Fitting a helical minibinder to GrlR

A tryptophan, the only one in the target sequence, sits on a beta strand amid alanines, threonines and an isoleucine. This patch and its neighboring loops form the binding site on GrlR, a negative regulator of type III secretion from Bradyrhizobium. The binder is a 92-residue miniprotein that meets the site with its second and third helices. All structures here are computer models, so every effect on binding is a prediction rather than a measurement.

The target sequence: MVFREAASMLVNGKYAAWFRTPLGEGTGTIILRDGNVSGTDTVMAYSGSYRQDGDDFSAEIAVTRHSAGQLSVFGIDDVDIALTGKSTGLTASCRGRSKQPPGMAFDATIIRMAD

The starting binder: STLEEKVYELIKKNFILGELLKSFEELLANNLDDEEEIEEYIEIFVRVMGQMVKGLAGKENQELYEELKKVDVKEVVKEVLDEVIEEVKEAN

Predicted starting complex, target first:
Amino acid sequence: MVFREAASMLVNGKYAAWFRTPLGEGTGTIILRDGNVSGTDTVMAYSGSYRQDGDDFSAEIAVTRHSAGQLSVFGIDDVDIALTGKSTGLTASCRGRSKQPPGMAFDATIIRMAD
Amino acid sequence: STLEEKVYELIKKNFILGELLKSFEELLANNLDDEEEIEEYIEIFVRVMGQMVKGLAGKENQELYEELKKVDVKEVVKEVLDEVIEEVKEAN
């Protein structure tokens, strides 16, 4: 943990994620590393990039299916999301919209896990 | 069982929330001497865990969800975690 100006920035590491759309909610895990995002839930994979400026966090995430099973919270298998949010060093709360389906609201909260 | 007990059982049964709780215990144990930082982490963790618990209950346990709508879920989660925090402090 950091006490200075970077205290609000997320460190490289593993995070638990909770996320929601109008169609449902889910959980998964992600890894943030040097501007790159990767992660999974039970049926979908996540990949993309993120940027930070103080406590401002933004990301562009591609979501694709990795396994047969239940529908994702987006209702389709290939989704691009643009999101923004605020971080507190160990957590971030984000909101965004999918590009497909167009304009679907997406909320997410992540919290740092021990490695 | 009490509301706190129902919440604790929900956390333990869910793979992600269960792993998150284990992670909380590890981070707490490794940082007991950084009191200002650990208290800040606990406050944030309670808030986030509360959000996750309420969301999970709404998906998987409608009866519990209806109970949680009537209370401040962060306070229920804090009650659950206070025992965990004490156990970690006593073990270390």
């Amino acid at each position: 943990m950091v006490f200075r100006e970077a205290a609000s920035m997320l460190v490289n590491g593993k995070y638990a994620a909770w996320f929601r759309t109008p169609l449902g909610e889910g959980t998964g895990t992600i890894i943030l590393r040097d501007g790159n995002v990767s992660g999974t839930d039970t049926v979908m994979a996540y990949s993309g990039s993120y940027r930070q400026d103080g406590d401002d966090f933004s990301a562009e995430i591609a979501v694709t299916r990795h396994s047969a099973g239940q529908l994702s919270v987006f209702g389709i298998d290939d989704v691009d999301i643009a999101l923004t949010g605020k971080s507190t060093g160990l957590t971030a709360s984000c909101r965004g919209r999918s590009k497909q389906p167009p304009g679907m609201a997406f909320d997410a909260t992540i919290i740092r896990m021990a490695d | 069982s009490t509301l706190e007990e129902k919440v604790y059982e929900l956390i333990k049964k869910n793979f992600i929330l269960g792993e998150l709780l284990k992670s909380f215990e590890e981070l707490l144990a490794n940082n007991l001497d950084d009191e200002e930082e650990i208290e800040e982490y606990i406050e944030i963790f309670v808030r986030v865990m509360g959000q996750m618990v309420k969301g999970l209950a709404g998906k998987e346990n409608q009866e519990l969800y209806e109970e949680l709508k009537k209370v401040d879920v962060k306070e229920v989660v804090k009650e659950v975690l206070d025992e965990v925090i004490e156990e970690v402090k006593e073990a270390n």

Each step makes one or more replacements in the baseline, the best design so far.

The first replacement is F45D, on helix 3, where the binder's Phe45 rests against the target's Ile111. Does it improve binding, or is it a liability? It's predicted to be a serious liability. The model can no longer place the binder with confidence, probably because a short, charged aspartate is a poor substitute for an aromatic ring on a hydrophobic surface.

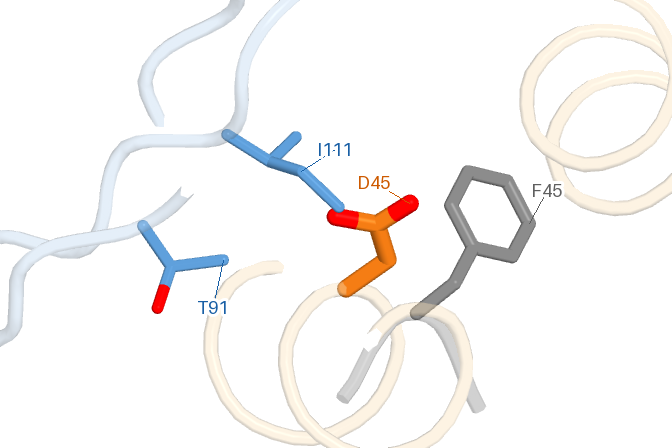
F45D near Thr91 and Ile111, with the old side chain in gray, the new one in orange and target residues in blue. Throughout, dashed lines are the polar contacts of just the one model drawn; the text goes by what most predictions agree on, which may be fewer bonds.

One turn away, the binder's Tyr41 leans on Leu90 in a target loop. How would binding shift if the binder took on Y41M? It would be expected to weaken. No reliable bound arrangement emerges. Losing the polar tip of the side chain may matter, though the Leu90 contact alone doesn't establish that.

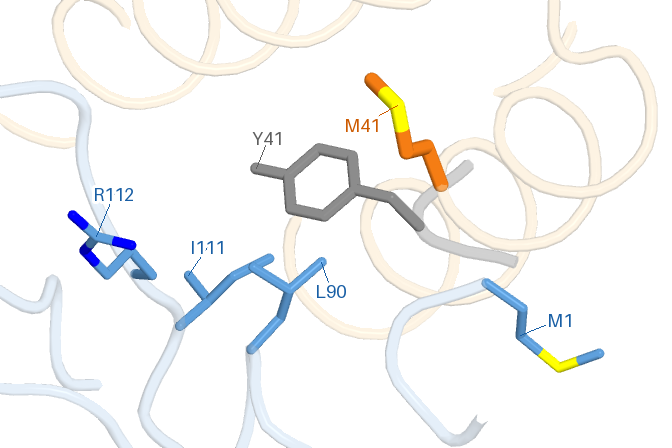
Y41M with the target's Leu90, Ile111 and Arg112.

On helix 2, the binder's Leu20 covers the target's Ala16. Does the L20I variant represent an improvement? No, it's a predicted regression, and the binder's position becomes uncertain. Isoleucine is just as large and greasy as leucine but branches closer to the backbone, which suggests that shape matters here.

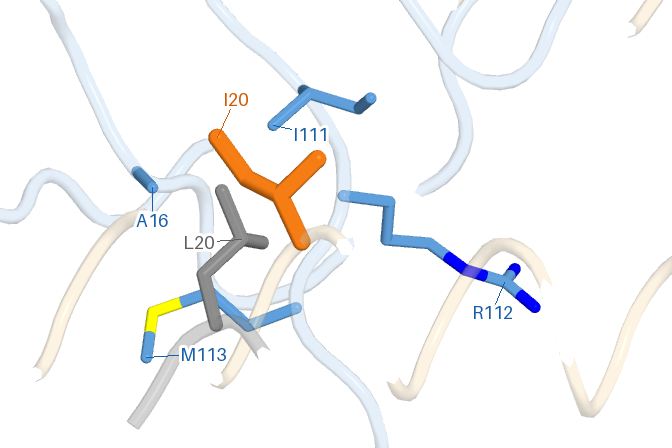
L20I with the target's Ala16, Ile111 and Met113.

The binder's Ile44, in helix 3, touches the target's Thr91. Does I44P leave binding unchanged? No, predicted binding goes up, and Pro44 joins the baseline. The proline touches the same threonine, so its contacts don't explain the gain. Proline lacks a backbone NH and usually disturbs a helix, but here a small bend might help seat the neighboring side chains.

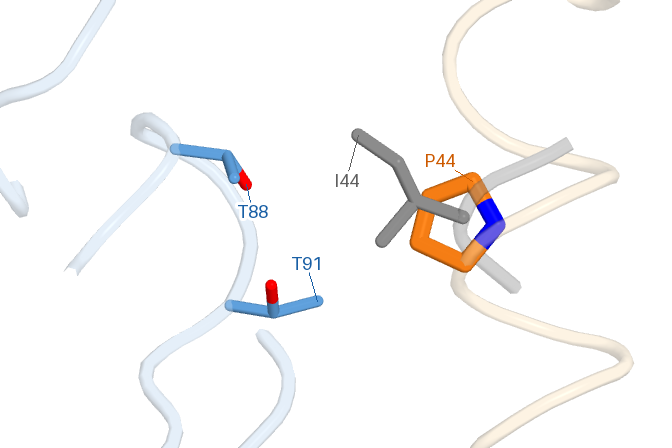
I44P beside the target's Thr88 and Thr91.

In this new baseline, the binder's Met52 spreads over the target's Ala16, Ala17, Trp18 and Thr27. Does M52A do anything to binding at all? Yes, it sharply weakens predicted binding. The model finds no convincing complex, presumably because alanine's methyl group cannot fill the space that methionine occupies between helix and strands.

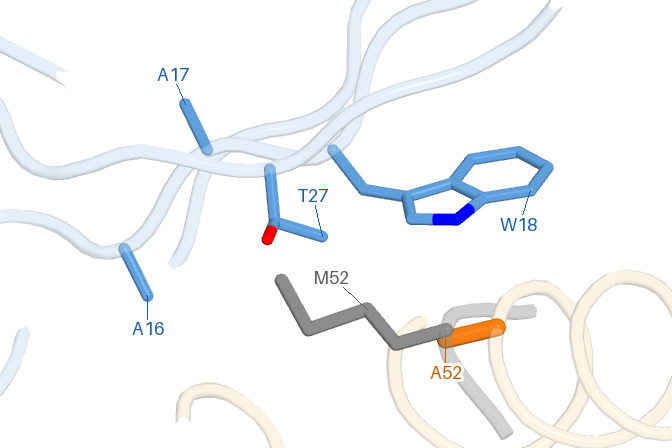
M52A facing the target's Ala16, Ala17, Trp18 and Thr27.

E19Q removes the charge from the binder's Glu19, which only grazes the target's Met113. Does it improve binding, or is it a liability? The prediction makes it a liability, so Glu19 stays.

Gln19 settles against Met113 and hydrogen bonds to the target backbone at Ala114, and the whole binder shifts. Its Ile16, Ser23 and Leu27 pick up the target's Met113, Arg112 backbone and Leu90, respectively. Meanwhile its Ser23 leaves Met113, and its Tyr41 leaves the target's Leu90 and Ile111. The losses may outweigh the gains, but the contacts give no clear verdict.

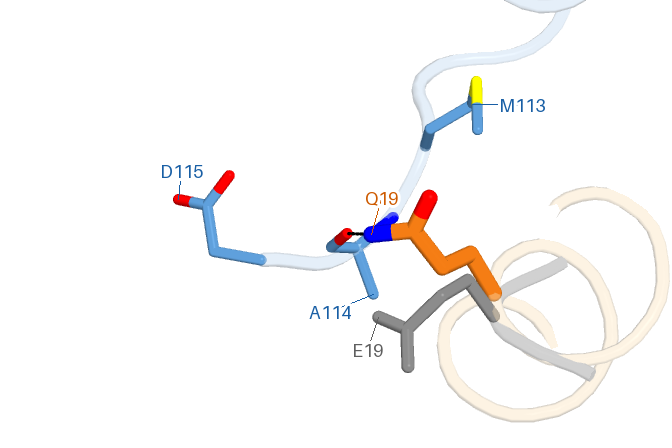
E19Q alongside the target's Met113, Ala114 and Asp115.

The binder's Gly55, on helix 3, makes only glancing contact with the target's Glu25. How would binding shift with G55E? It would be expected to strengthen greatly, and Glu55 enters the baseline.

The glutamate lies against the target's Thr27 and hydrogen bonds to both its side chain and its backbone. This anchor, which glycine has no side chain to provide, is a likely source of the gain, and glutamate also favors a helix more than glycine does. The binder shifts too. Its Ile16 and Glu19 meet the target's Met113, and Glu19 forms a backbone-to-backbone hydrogen bond with the target's Ala114. In exchange, the binder's Ser23 lets go of Met113, and its Tyr41 parts from the target's Ile111 and Arg112.

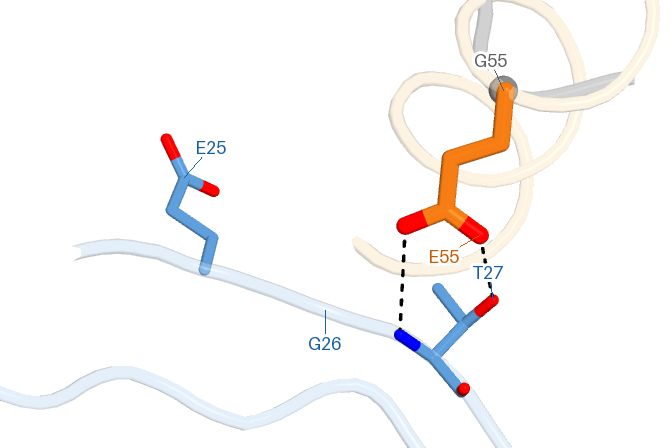
G55E with the target's Glu25, Gly26 and Thr27.

A turn back along the helix, the binder's Gln51 lies across the target's Trp18, Glu25 and Thr27. Is the Q51N variant an improvement? No, it's a large regression in modeled binding. Asn51 keeps only Trp18, and the binder's Val48 loses touch with the target's Ala16. Asparagine carries the same amide on a chain one carbon shorter, so reach seems to be the problem.

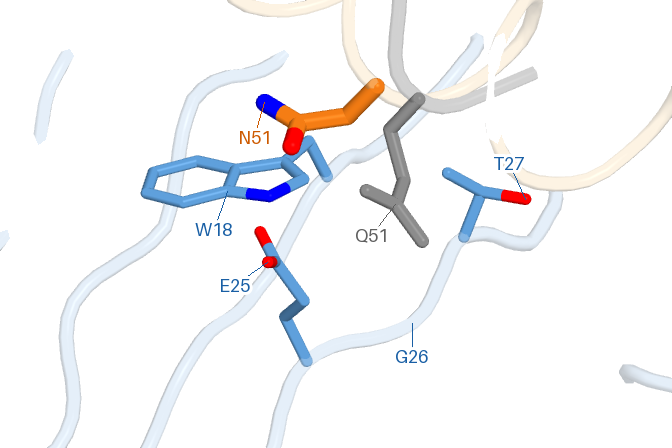
Q51N with the target's Trp18, Glu25, Gly26 and Thr27.

The next step combines L27F, E39K and Y41Q. In the baseline, the binder's Leu27 touches the target's Leu90, and its Glu39 has no lasting partner on the target. Its Tyr41 now sits against the target's Thr88, Leu90 and Thr91, hydrogen bonding to the side chain and backbone of Thr88. Does this trio leave binding unchanged? No, computed binding goes up, and all three replacements are carried forward.

Phe27 keeps the Leu90 contact, Gln41 hydrogen bonds to Thr88 and Thr91, and Lys39 finds no steady contact. The binder's Glu19 gives up its backbone bond to the target's Ala114. A larger hydrophobic group on the leucine and a polar group between the threonines make chemical sense, but no single replacement can be given the credit.

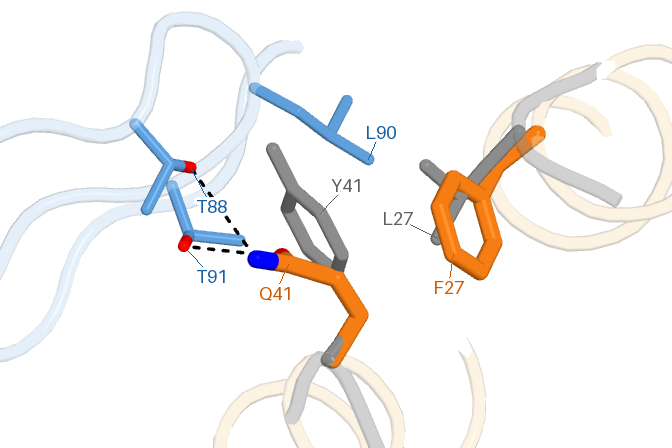
Y41Q and L27F around the target's Thr88, Leu90 and Thr91.

The binder's Gln51 now spans the target's Trp18, Glu25, Gly26 and Thr27. Does Q51H do anything to binding? Yes, it's predicted to weaken it greatly. His51 still touches Trp18 and even hydrogen bonds to Trp18 and Glu25, but it no longer reaches Gly26 or Thr27. The binder's Glu55 loses Gly26 and its bond to the Thr27 backbone, and its Val48 comes off the target's Ala16. The rigid ring appears to win its own hydrogen bonds at the expense of its neighbors' fit.

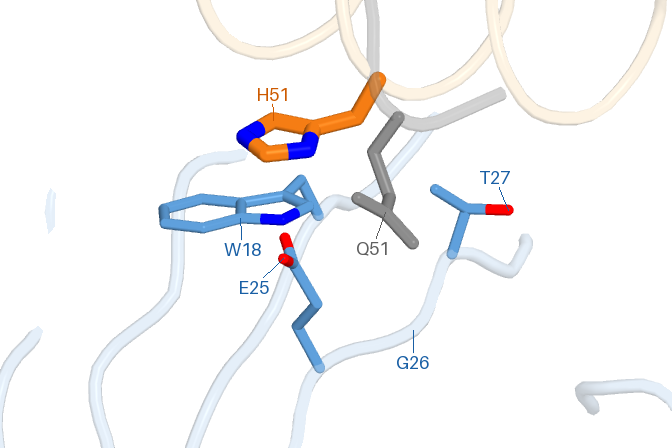
Q51H with the target's Trp18, Glu25, Gly26 and Thr27.

In the middle of the interface, the binder's Val48 nestles among the target's Ala16, Trp18, Thr109 and Ile111. Does V48M improve binding, or is it a liability? It's a major liability in the model. Met48 adds the target's Ala17 and Ile110 while dropping Thr109. Nearby, the binder's Gln41 loses its bonds to the target's Thr88 and Thr91, and its Pro44 lifts off Thr91. The longer side chain probably props that stretch of helix away from the surface.

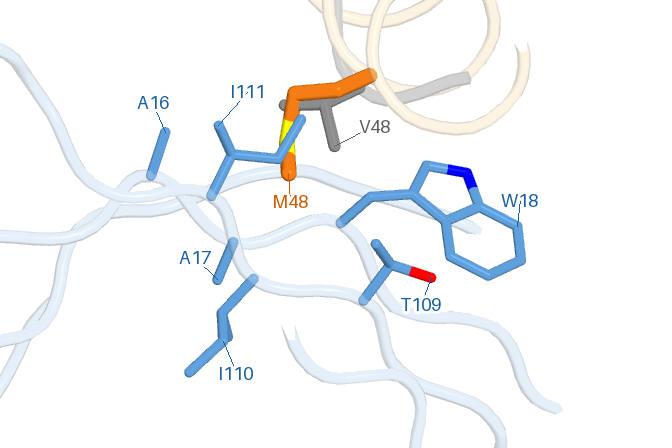
V48M among the target's Ala16, Ala17, Trp18, Thr109, Ile110 and Ile111.

Farther along helix 3, the binder's Lys59 just brushes the target's Thr42. How would binding shift if the binder took on K59N? Predicted binding would hardly move, and the baseline keeps its lysine. Asn59 makes no persistent contact with the target, which suggests that little is at stake at this outlying position.

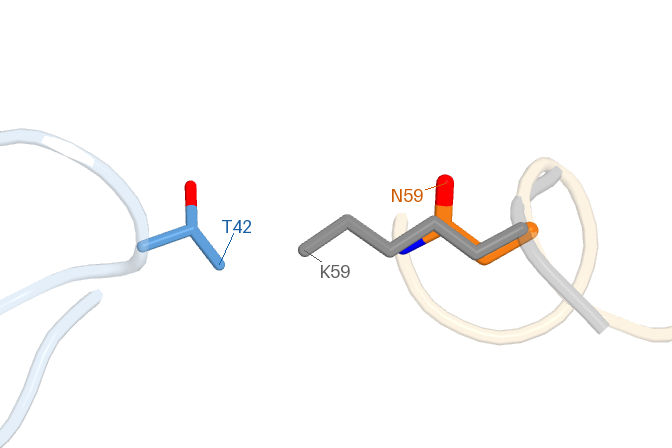
K59N near the target's Thr42.

V48T swaps a methyl for a hydroxyl on the binder's Val48, where it meets the target's Ala16, Trp18, Thr109 and Ile111. Does this variant represent an improvement? No, it's a steep predicted regression, with no trustworthy placement of the binder. Threonine has nearly the shape of valine, so the likely cost is burying a polar group in a mostly hydrophobic spot. Together with V48M, this points to a need for both compact size and nonpolar character.

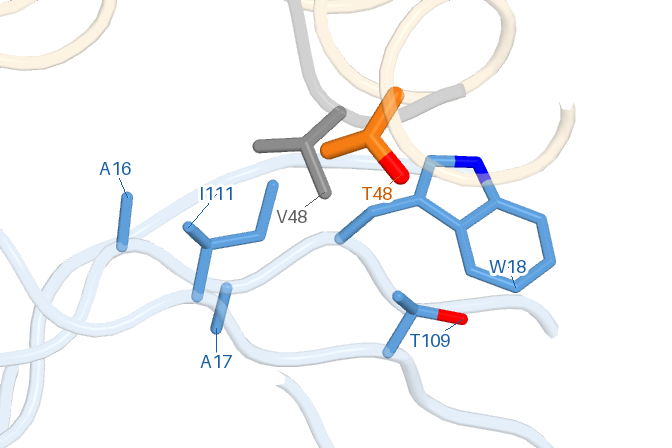
V48T among the target's Ala16, Trp18, Thr109 and Ile111.

The binder's Met52 currently bridges the target's Ala16 and Thr27. Does M52K leave binding unchanged? No, modeled binding goes down a long way. Lys52 holds on to Thr27 but loses Ala16. Lysine has the length that alanine lacks, yet its charged end prefers water, so this position seems to need a side chain that is both long and hydrophobic.

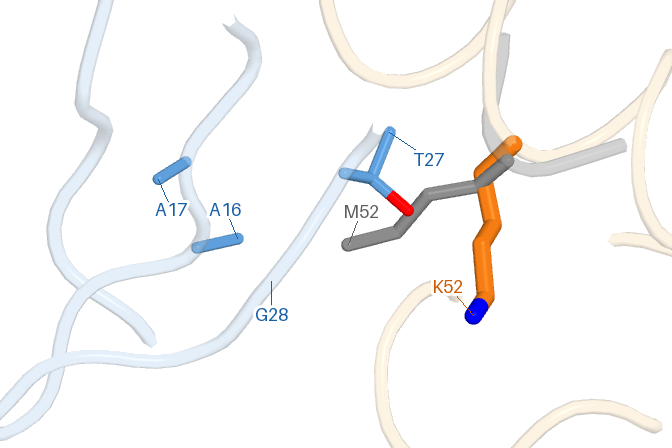
M52K facing the target's Ala16, Ala17, Thr27 and Gly28.

The binder's Arg47 lies along the target's Trp18 and hydrogen bonds to the target's Thr109. Does R47F do anything to binding at all? Yes, it's expected to weaken it severely. Phe47 only skims the tryptophan and cannot make the hydrogen bond. The binder's Val48 and Met52 both lose the target's Ala16, and its Gln51 loses the target's Gly26. Arginine's flexible stem and polar tip apparently serve the tryptophan and threonine together in a way that a stiff ring cannot.

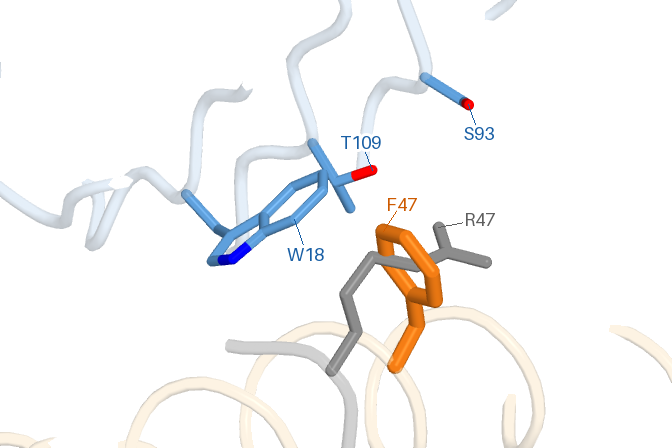
R47F with the target's Trp18, Ser93 and Thr109.

Q41E puts a negative charge where the binder's Gln41 hydrogen bonds to the target's Thr88 and Thr91. Does it improve binding, or is it a liability? Neither; it's predicted to be about neutral, and Gln41 stays. Glu41 bonds to the same threonines and also rests against Thr88. Threonine hydroxyls can donate to either an amide or a carboxylate, which may be why the two side chains do about equally well.

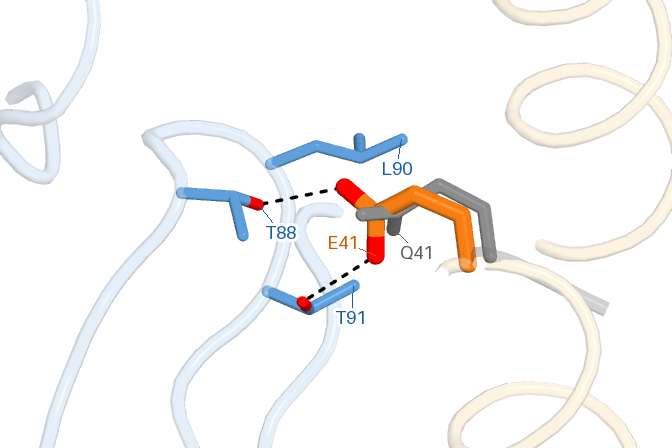
Q41E beside the target's Thr88, Leu90 and Thr91.

Back on helix 2, the binder's Leu20 now touches both Ala16 and Ile111 of the target. How would binding shift with L20Y? It would be expected to weaken drastically. The model fails to settle on a dependable complex, perhaps because tyrosine is too bulky and polar for the space. As with L20I, the particular shape of leucine seems hard to replace.

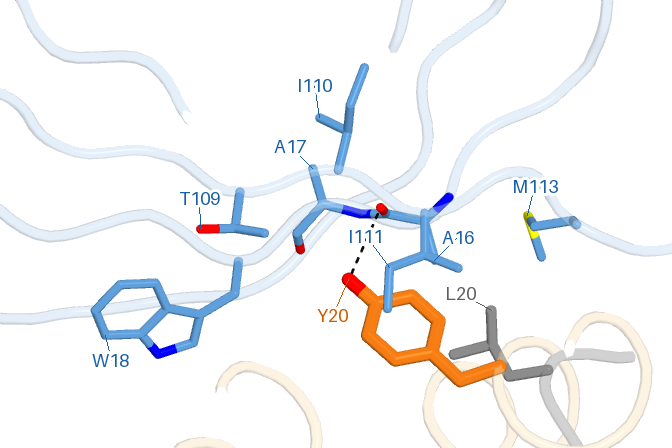
L20Y with the target's Ala16, Trp18, Ile111 and Met113.

The best design overall carries L27F, E39K, Y41Q, I44P and G55E. It is predicted to bind far better than the starting design, and its interface is modeled with confidence.

Its sequence: STLEEKVYELIKKNFILGELLKSFEEFLANNLDDEEEIKEQIEPFVRVMGQMVKELAGKENQELYEELKKVDVKEVVKEVLDEVIEEVKEAN

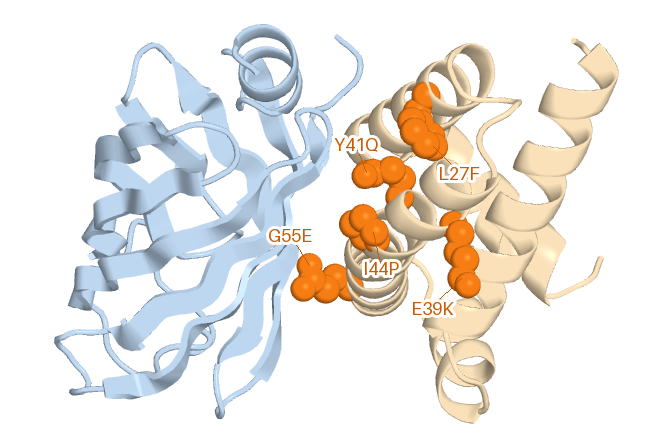
The whole final complex, with the target in pale blue, the binder in pale orange and the side chains that differ from the start as orange spheres.

What the predictions favor on GrlR is a closely fitted hydrophobic center over the target's Ala16, Trp18 and Ile111. The binder supplies it with leucine at position 20, phenylalanine at 45, a compact valine at 48 and a long, nonpolar methionine at 52. Beside this center, the binder's Phe27 covers the target's Leu90, and proline is preferred to isoleucine at position 44, against the target's Thr91.

Around the center, the models favor polar side chains long enough to reach the target's threonines. On the binder, that means Glu55 for the target's Thr27, Arg47 for its Trp18 and Thr109, Gln51 to span from its Trp18 to its Thr27, and glutamine or glutamate at position 41 for its Thr88 and Thr91. Binder position 59 appears to matter little.

The predictions argue against putting charge or a hydroxyl into the hydrophobic center, changing the size or branching of its side chains, shortening the binder's Gln51, or trading its Arg47 or Gln51 for a ring. They also favor judging a replacement by the whole interface, since a side chain can gain contacts of its own while its neighbors lose theirs.